User: Which surface of this Lactobacillaceae reductase does the nanobody cover?

Target sequence: MLFKYKDDYQKIVYDLLSLVPNMDKMDRITDEIDWYQDDDSRNFYLWKDQNDNWSGLLGVEDKEQNLLIRRLILVPEMFTLPNCFKMLDELEKIDLGKKIVGSLETAKVCEEWEQAQNE

Starting nanobody: QVQLVQSGGGLVQAGGSLRLSCAASVRIDSFLAMGWYRQAPGKQRELVADITALGRTNYADSGKGRFTISRDNAKNTVYLQMNRLKPEDTAVYYCHAKPILANGPDAWGQGTQVTVSS

Co-folded model of the target and the binder:
Amino acid sequence: MLFKYKDDYQKIVYDLLSLVPNMDKMDRITDEIDWYQDDDSRNFYLWKDQNDNWSGLLGVEDKEQNLLIRRLILVPEMFTLPNCFKMLDELEKIDLGKKIVGSLETAKVCEEWEQAQNE
Amino acid sequence: QVQLVQSGGGLVQAGGSLRLSCAASVRIDSFLAMGWYRQAPGKQRELVADITALGRTNYADSGKGRFTISRDNAKNTVYLQMNRLKPEDTAVYYCHAKPILANGPDAWGQGTQVTVSS
Repeated sequence: MLFKYKDDYQKIVYDLLSLVPNMDKMDRITDEIDWYQDDDSRNFYLWKDQNDNWSGLLGVEDKEQNLLIRRLILVPEMFTLPNCFKMLDELEKIDLGKKIVGSLETAKVCEEWEQAQNE
Repeated sequence: QVQLVQSGGGLVQAGGSLRLSCAASVRIDSFLAMGWYRQAPGKQRELVADITALGRTNYADSGKGRFTISRDNAKNTVYLQMNRLKPEDTAVYYCHAKPILANGPDAWGQGTQVTVSS
């Protein structure tokens, strides 16, 4: 289940971002959180798994007709393609009619997700 | 870290069959896709077949209609069934796992020799 970021979640977002390689430096994580907060078009969405644990994070940029996936993070035990697709499916339901597109980092998983929608 | 252990290669007569296996040390649905590449001496490594975590398959023209890729999530294993083998299928076959995100590392198996005699 996806939850839109609010300030109460900052510690959780910090911990999830620290899973990204070379992001465990404090300045990089804080800089990224600030970057999302500086522009209303950029949002974090937190993902709870079936056991009610905070297990995932989407970093999203809203570009009128498209949602650009800048970050897709899952804790190691939940990092599977089916769970990535669950996060994207839930995001699609939140933002009706917008096409989900990938960044350089997320392009392949977003392309695979889009193909799975057509089959 | 991730270990891909291959088995099932060897020497076979033209027209024969082999099944290659690739067992992963982690859940195979943690990759975008898994499959096989092959490399003959002096040639570039080339894709043979792959299969995504959700079961979508892709085959190179050289093996299309003769080769079948499949997966068994319970055994963390991917299989390549190779039928109607030809001498030109002779190569070292490498199992490959493609990461879900671009910043993740590819994983490769140790390689297994397939030799098809005429």

Reply: It covers a mostly helical patch. On the target, Phe79, Leu81, Cys84, Phe85 and Val109 offer nonpolar surface, beside charged Glu105, Lys108 and Glu112. All three of the nanobody's binding loops, CDR1, CDR2 and CDR3, reach this patch. Numbering is sequential along each chain, without an antibody scheme.

The structures are computed, and every verdict on binding is a prediction from the modelled interface, not a measurement. Each round tests a nanobody substitution against the baseline, the best design so far.

User: What happens with arginine in place of Leu32, in CDR1?

Reply: Predicted binding is essentially unchanged, so the baseline stays. Leucine lies against target Leu81, Lys108 and Glu112, and arginine keeps the latter two. Binder Asp29 and Thr52 also lose packing on target Pro82 and Glu112. Arginine's long nonpolar stem may stand in for leucine, but its charge yields no salt bridge.

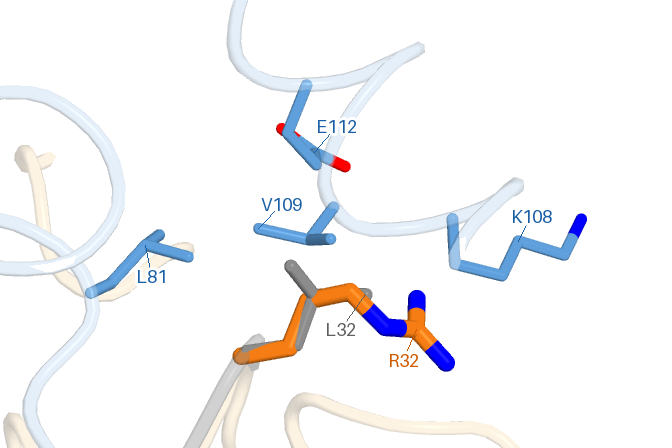
Arginine in place of Leu32 near target Leu81, Lys108 and Glu112, with the old side chain gray, the new one orange and target residues blue. The close-ups each come from a single predicted structure, whose polar contacts are dashed; the text follows the consensus of the predictions, so the two can differ.

User: And valine in place of Ala102, in CDR3?

Reply: It underperforms in silico and is dropped. Both residues pack on target Glu105 and make a backbone-to-backbone hydrogen bond with it. Valine also touches target Lys108, so the contacts alone don't explain the decline.

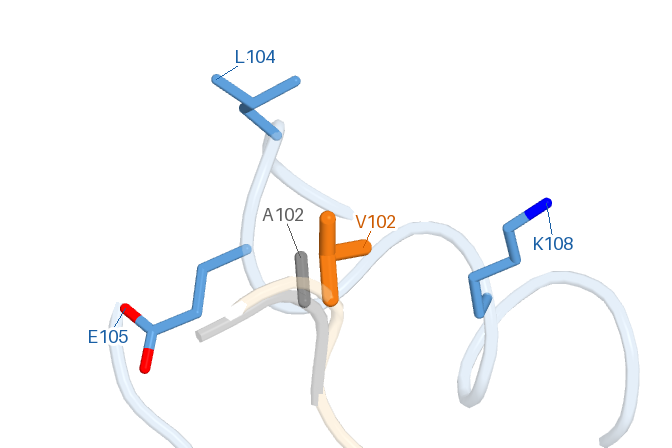
Valine in place of Ala102, with target Leu104, Glu105 and Lys108.

User: What about glycine in place of Ile100, in the same loop?

Reply: The modelled interaction gets much weaker, and isoleucine stays. It nestles among target Phe79, Thr80, Leu81, Cys84 and Val109, whereas the glycine variant has no reliable docking position. Removing the side chain probably leaves that largely hydrophobic pocket empty.

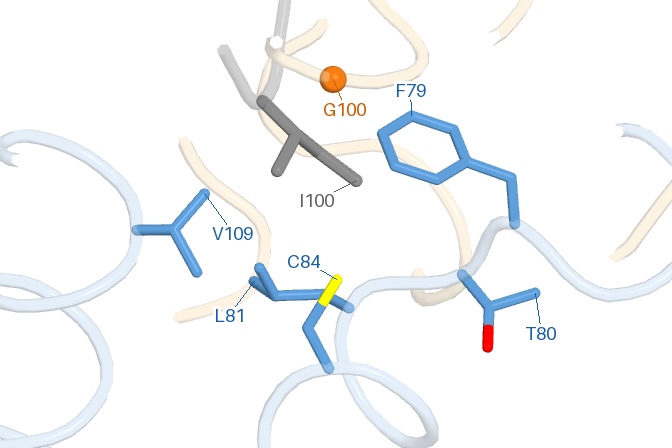
Glycine in place of Ile100, with target Phe79, Leu81, Cys84 and Val109.

User: How does valine in place of Ile100 fare?

Reply: It is predicted to impair binding severely and is discarded. Valine keeps isoleucine's branching next to the backbone but is one carbon smaller. The complex becomes uncertain, suggesting that the pocket needs isoleucine's full reach.

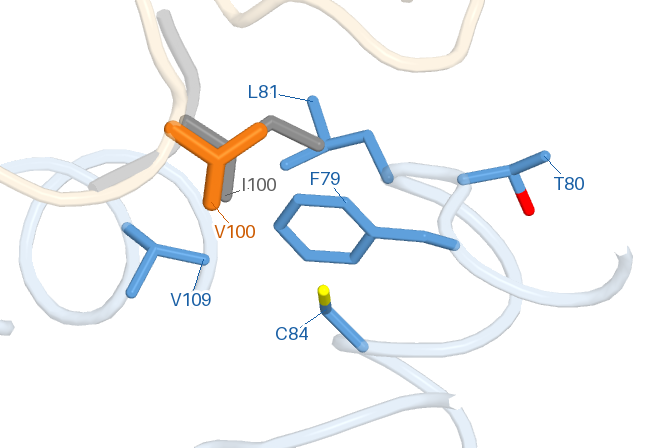
Valine in place of Ile100, with target Phe79, Leu81, Cys84 and Val109.

User: And leucine in place of Ile100?

Reply: This also falls far below the baseline in silico, so Ile100 remains. Leucine matches isoleucine in size and hydrophobicity but branches farther out, and no dependable pose emerges. The pocket appears to select for shape as well as volume.

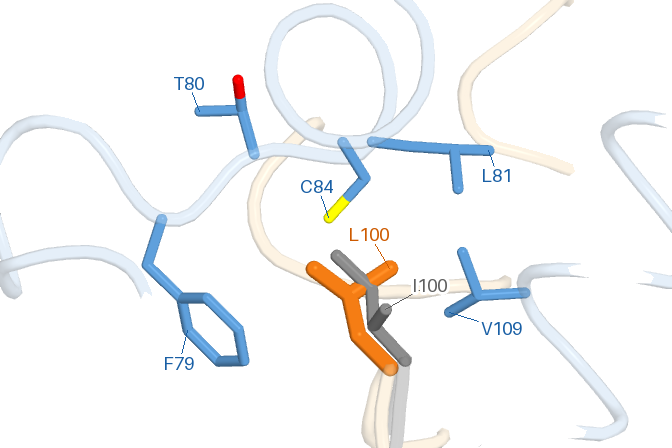
Leucine in place of Ile100, with target Phe79, Leu81, Cys84 and Val109.

User: In CDR2, what does serine in place of Arg56 do?

Reply: It weakens the modelled interaction, and arginine is retained. Arginine forms salt bridges with target Glu112 and Glu119, and both packs against and hydrogen-bonds to Gln115. Serine, short and neutral, holds no lasting contact, probably because it cannot reach them. Binder Asp29 and Thr52 lose some packing too.

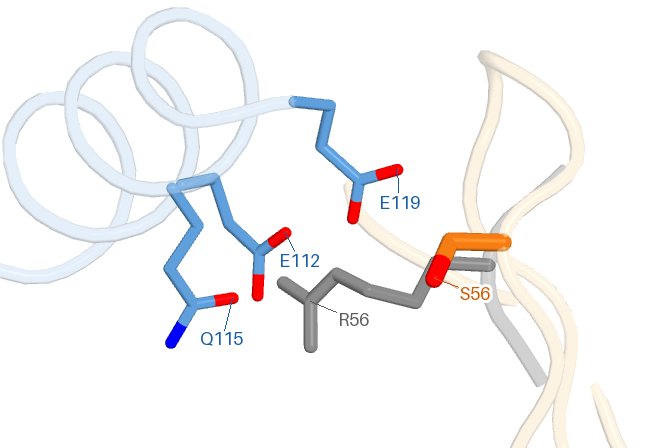
Serine in place of Arg56, with target Glu112, Gln115 and Glu119.

User: What comes of valine in place of Leu32?

Reply: Predicted binding drops sharply, leaving the baseline as it is. Leucine spans target Leu81, Lys108 and Glu112, but with valine the nanobody cannot be placed with confidence. Since arginine is tolerated here, length may matter more than hydrophobicity alone.

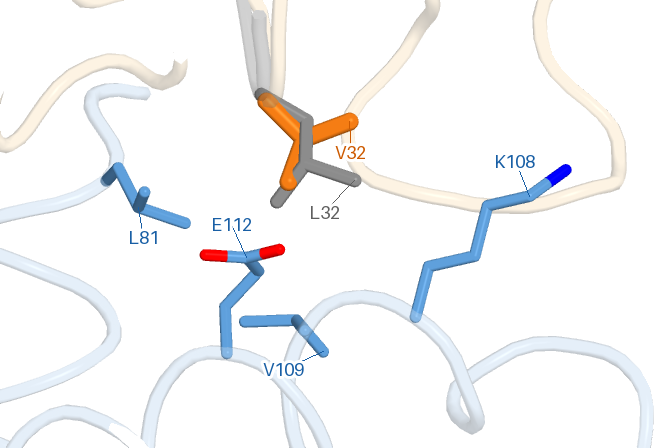
Valine in place of Leu32, with target Leu81, Lys108 and Glu112.

User: How about aspartate in place of Leu54, in CDR2?

Reply: It underperforms badly in silico and is set aside. Leucine rests on the ring of target Phe85, while the aspartate variant finds no convincing pose. A negative charge is plausibly unwelcome against an aromatic face, especially with target Glu112 and Glu119 nearby.

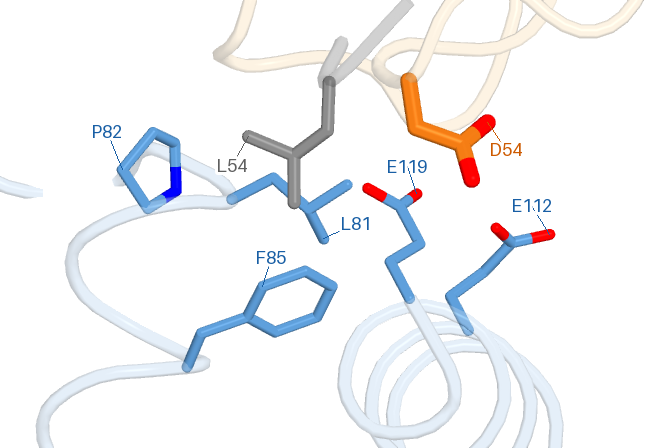
Aspartate in place of Leu54, with target Phe85, Glu112 and Glu119.

User: What is the effect of isoleucine in place of Asp29, in CDR1?

Reply: It is predicted to improve binding and enters the baseline. Isoleucine preserves aspartate's packing on target Thr80 and its backbone hydrogen bond with Leu81, though it loses Pro82. Elsewhere, binder Arg27 and Ser30 gain hydrogen bonds to the backbone of target Glu77 and Phe79, respectively, and binder Leu54 picks up Pro82. A nonpolar residue may let the loop settle better along this stretch.

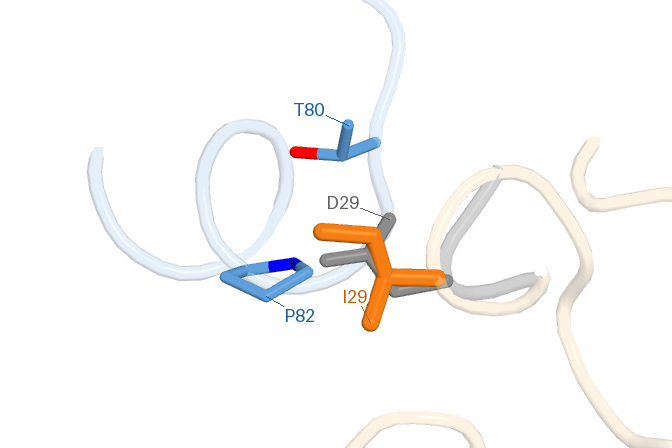
Isoleucine in place of Asp29, with target Thr80 and Pro82.

User: And glycine in place of Thr52, in CDR2?

Reply: The modelled interaction gets weaker, so threonine stays. In this baseline it packs on target Glu112, whereas glycine makes no persistent contact. Losing that support, and perhaps loosening the loop, could account for the decline.

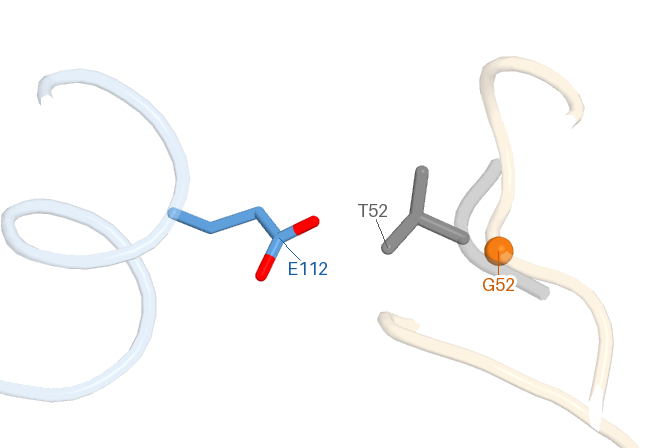
Glycine in place of Thr52, with target Glu112.

User: What follows from asparagine in place of Arg27, in CDR1?

Reply: The variant trails the baseline in silico and is not kept. Arginine hydrogen-bonds to the backbone of target Glu77, but asparagine has no stable hold on the target. It can donate hydrogen bonds too, yet is probably too short to bridge the gap.

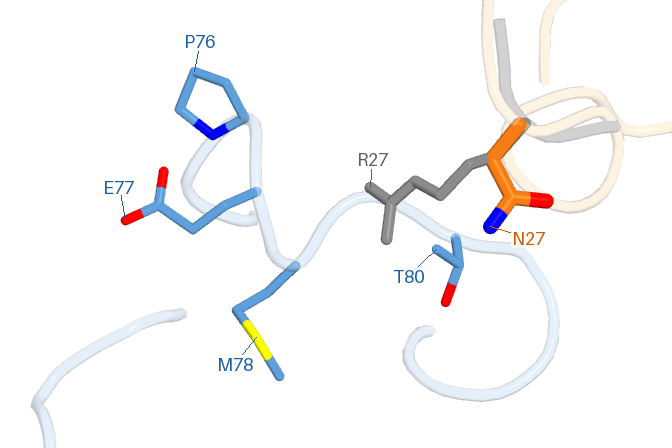
Asparagine in place of Arg27, with target Pro76, Glu77, Met78 and Thr80.

User: And asparagine in place of Ser30, in that loop?

Reply: This is predicted to impair binding, and serine remains. Its hydrogen bond to the backbone of target Phe79 gives way to a glancing contact with Phe79 and Thr80. Binder Asn103 gains a hydrogen bond to target Glu105, apparently without compensating. Serine's compact hydroxyl seems the better fit.

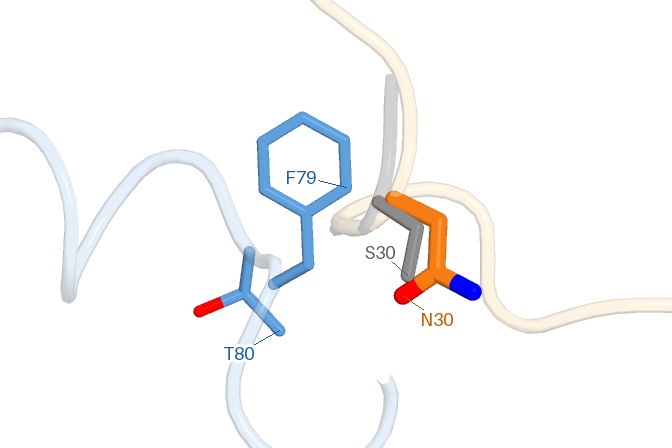
Asparagine in place of Ser30, with target Phe79 and Thr80.

User: What happens with serine in place of Asn103, in CDR3?

Reply: The modelled interaction gets stronger, and Ser103 joins Ile29 in the baseline. Asparagine only brushes target Pro21 and Glu105. Serine hydrogen-bonds to Glu105 through both its backbone and its side chain, so a small donor seems well positioned for this glutamate.

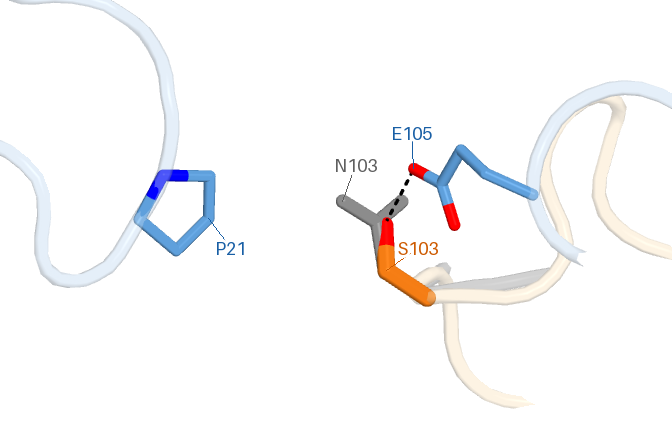
Serine in place of Asn103, with target Pro21 and Glu105.

User: What about phenylalanine in place of Ser103?

Reply: It underperforms in silico, so Ser103 is kept. The ring packs on target Leu104 and Glu105, and binder Leu54 gains contact with target Leu81, but serine's hydrogen bonding disappears. The added packing seems a poor trade for those polar links.

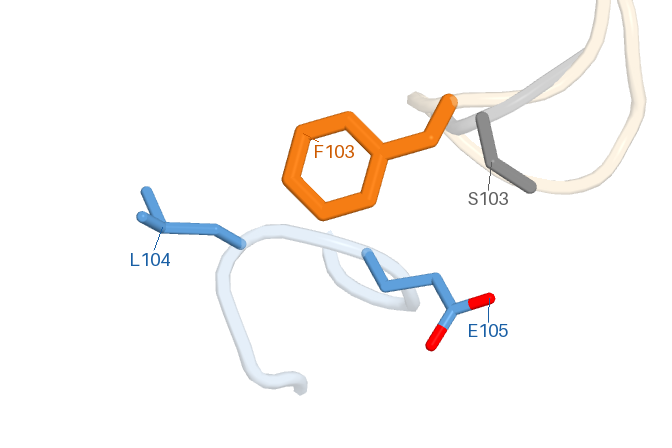
Phenylalanine in place of Ser103, with target Leu104 and Glu105.

User: How does proline in place of Ile100 do?

Reply: Predicted binding suffers heavily, and the baseline is unchanged. Isoleucine's fit among target Phe79, Thr80, Leu81, Cys84 and Val109 gives way to an unreliable model of the complex. Proline restricts the backbone and, like the other replacements here, presumably cannot reproduce isoleucine's shape.

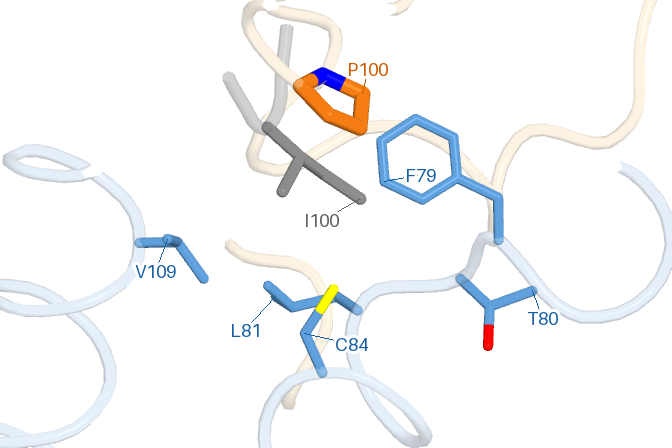
Proline in place of Ile100, overlaid on the earlier design's pose, with target Phe79, Leu81, Cys84 and Val109.

User: And tyrosine in place of Ala53, in CDR2?

Reply: It outperforms the baseline in silico and is carried forward with Ile29 and Ser103. Alanine touches only target Leu81, whereas tyrosine extends across Leu81, Pro82, Phe85 and Glu112. Its broad ring likely covers nonpolar surface that a methyl group cannot.

The binder's neighboring residues adjust. Leu54 leaves target Pro82 and Phe85, Ile29 reaches Pro82, and Leu32 gains target Val109. Binder Thr52 exchanges packing on target Glu112 for a hydrogen bond.

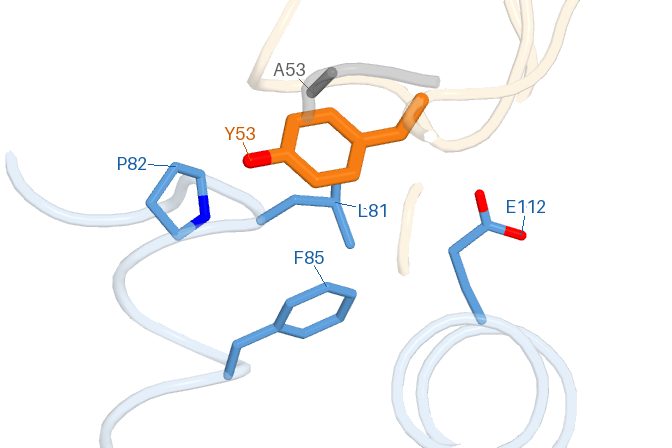
Tyrosine in place of Ala53, with target Leu81, Pro82, Phe85 and Glu112.

User: What does arginine in place of Ser30 do?

Reply: It makes the modelled interaction much weaker and is dropped. The hydrogen bond to target Phe79's backbone is lost, and arginine merely skims Phe79 and Thr80. As with asparagine, a larger side chain seems unable to match serine's geometry, though the contacts don't explain the steeper fall.

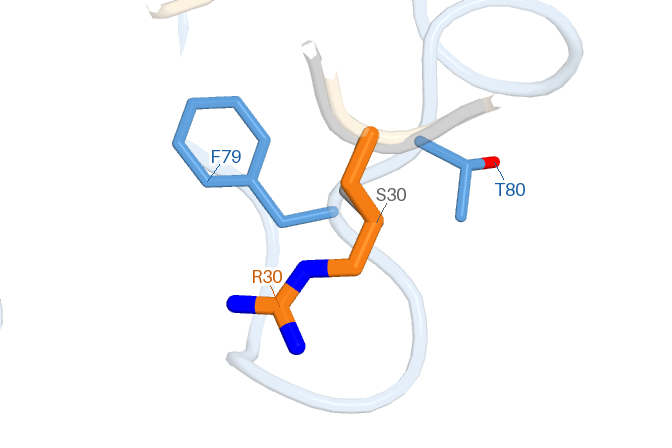
Arginine in place of Ser30, with target Phe79 and Thr80.

User: And aspartate in place of Ser103?

Reply: It is predicted to impair binding greatly, so serine stays. Serine hydrogen-bonds to target Glu105, while the aspartate variant yields no trustworthy pose. Replacing a hydroxyl donor with a carboxylate probably sets two negative charges against each other.

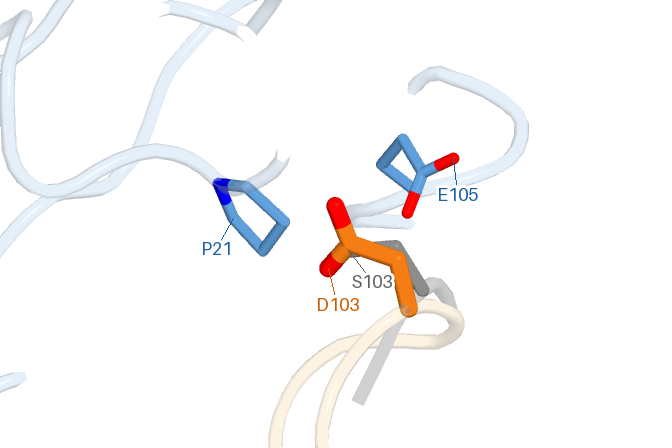
Aspartate in place of Ser103, with target Pro21 and Glu105.

User: Which design is best overall?

Reply: The one with isoleucine in place of Asp29, tyrosine in place of Ala53 and serine in place of Asn103. It far outperforms the starting nanobody in silico, and its interface is modelled with confidence.

Final nanobody: QVQLVQSGGGLVQAGGSLRLSCAASVRIISFLAMGWYRQAPGKQRELVADITYLGRTNYADSGKGRFTISRDNAKNTVYLQMNRLKPEDTAVYYCHAKPILASGPDAWGQGTQVTVSS

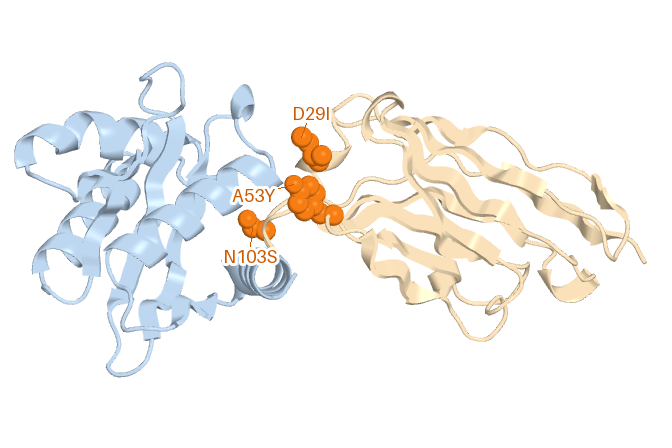
The whole final complex, with the target pale blue, the binder pale orange and the side chains that differ from the start as orange spheres.

User: So what does this target want from a binder?

Reply: The predictions favor closely fitted nonpolar contacts, bordered by hydrogen bonds. Binder Ile100 appears central, filling the pocket around target Phe79, Leu81, Cys84 and Val109, where even valine and leucine fare far worse.

In CDR1, they favor a long donor at 27 and a small hydroxyl at 30, both meeting the target's backbone, with nonpolar isoleucine at 29. Position 32 seems to need the reach of leucine or arginine.

In CDR2, they favor an aromatic ring at 53 over target Leu81, Pro82 and Phe85, and threonine at 52 beside target Glu112. Binder Leu54 stays, now lying along target Glu112, Gln115 and Ala116. So does binder Arg56, although in the final model it only packs on Gln115, without its earlier salt bridges.

At target Glu105, the preference is for small binder residues: alanine at 102 and a hydrogen-bonding serine at 103. The predictions argue against aspartate at binder positions 54 and 103, extra bulk at 30, 102 and 103, and shorter side chains at 27, 32, 52, 56 and 100.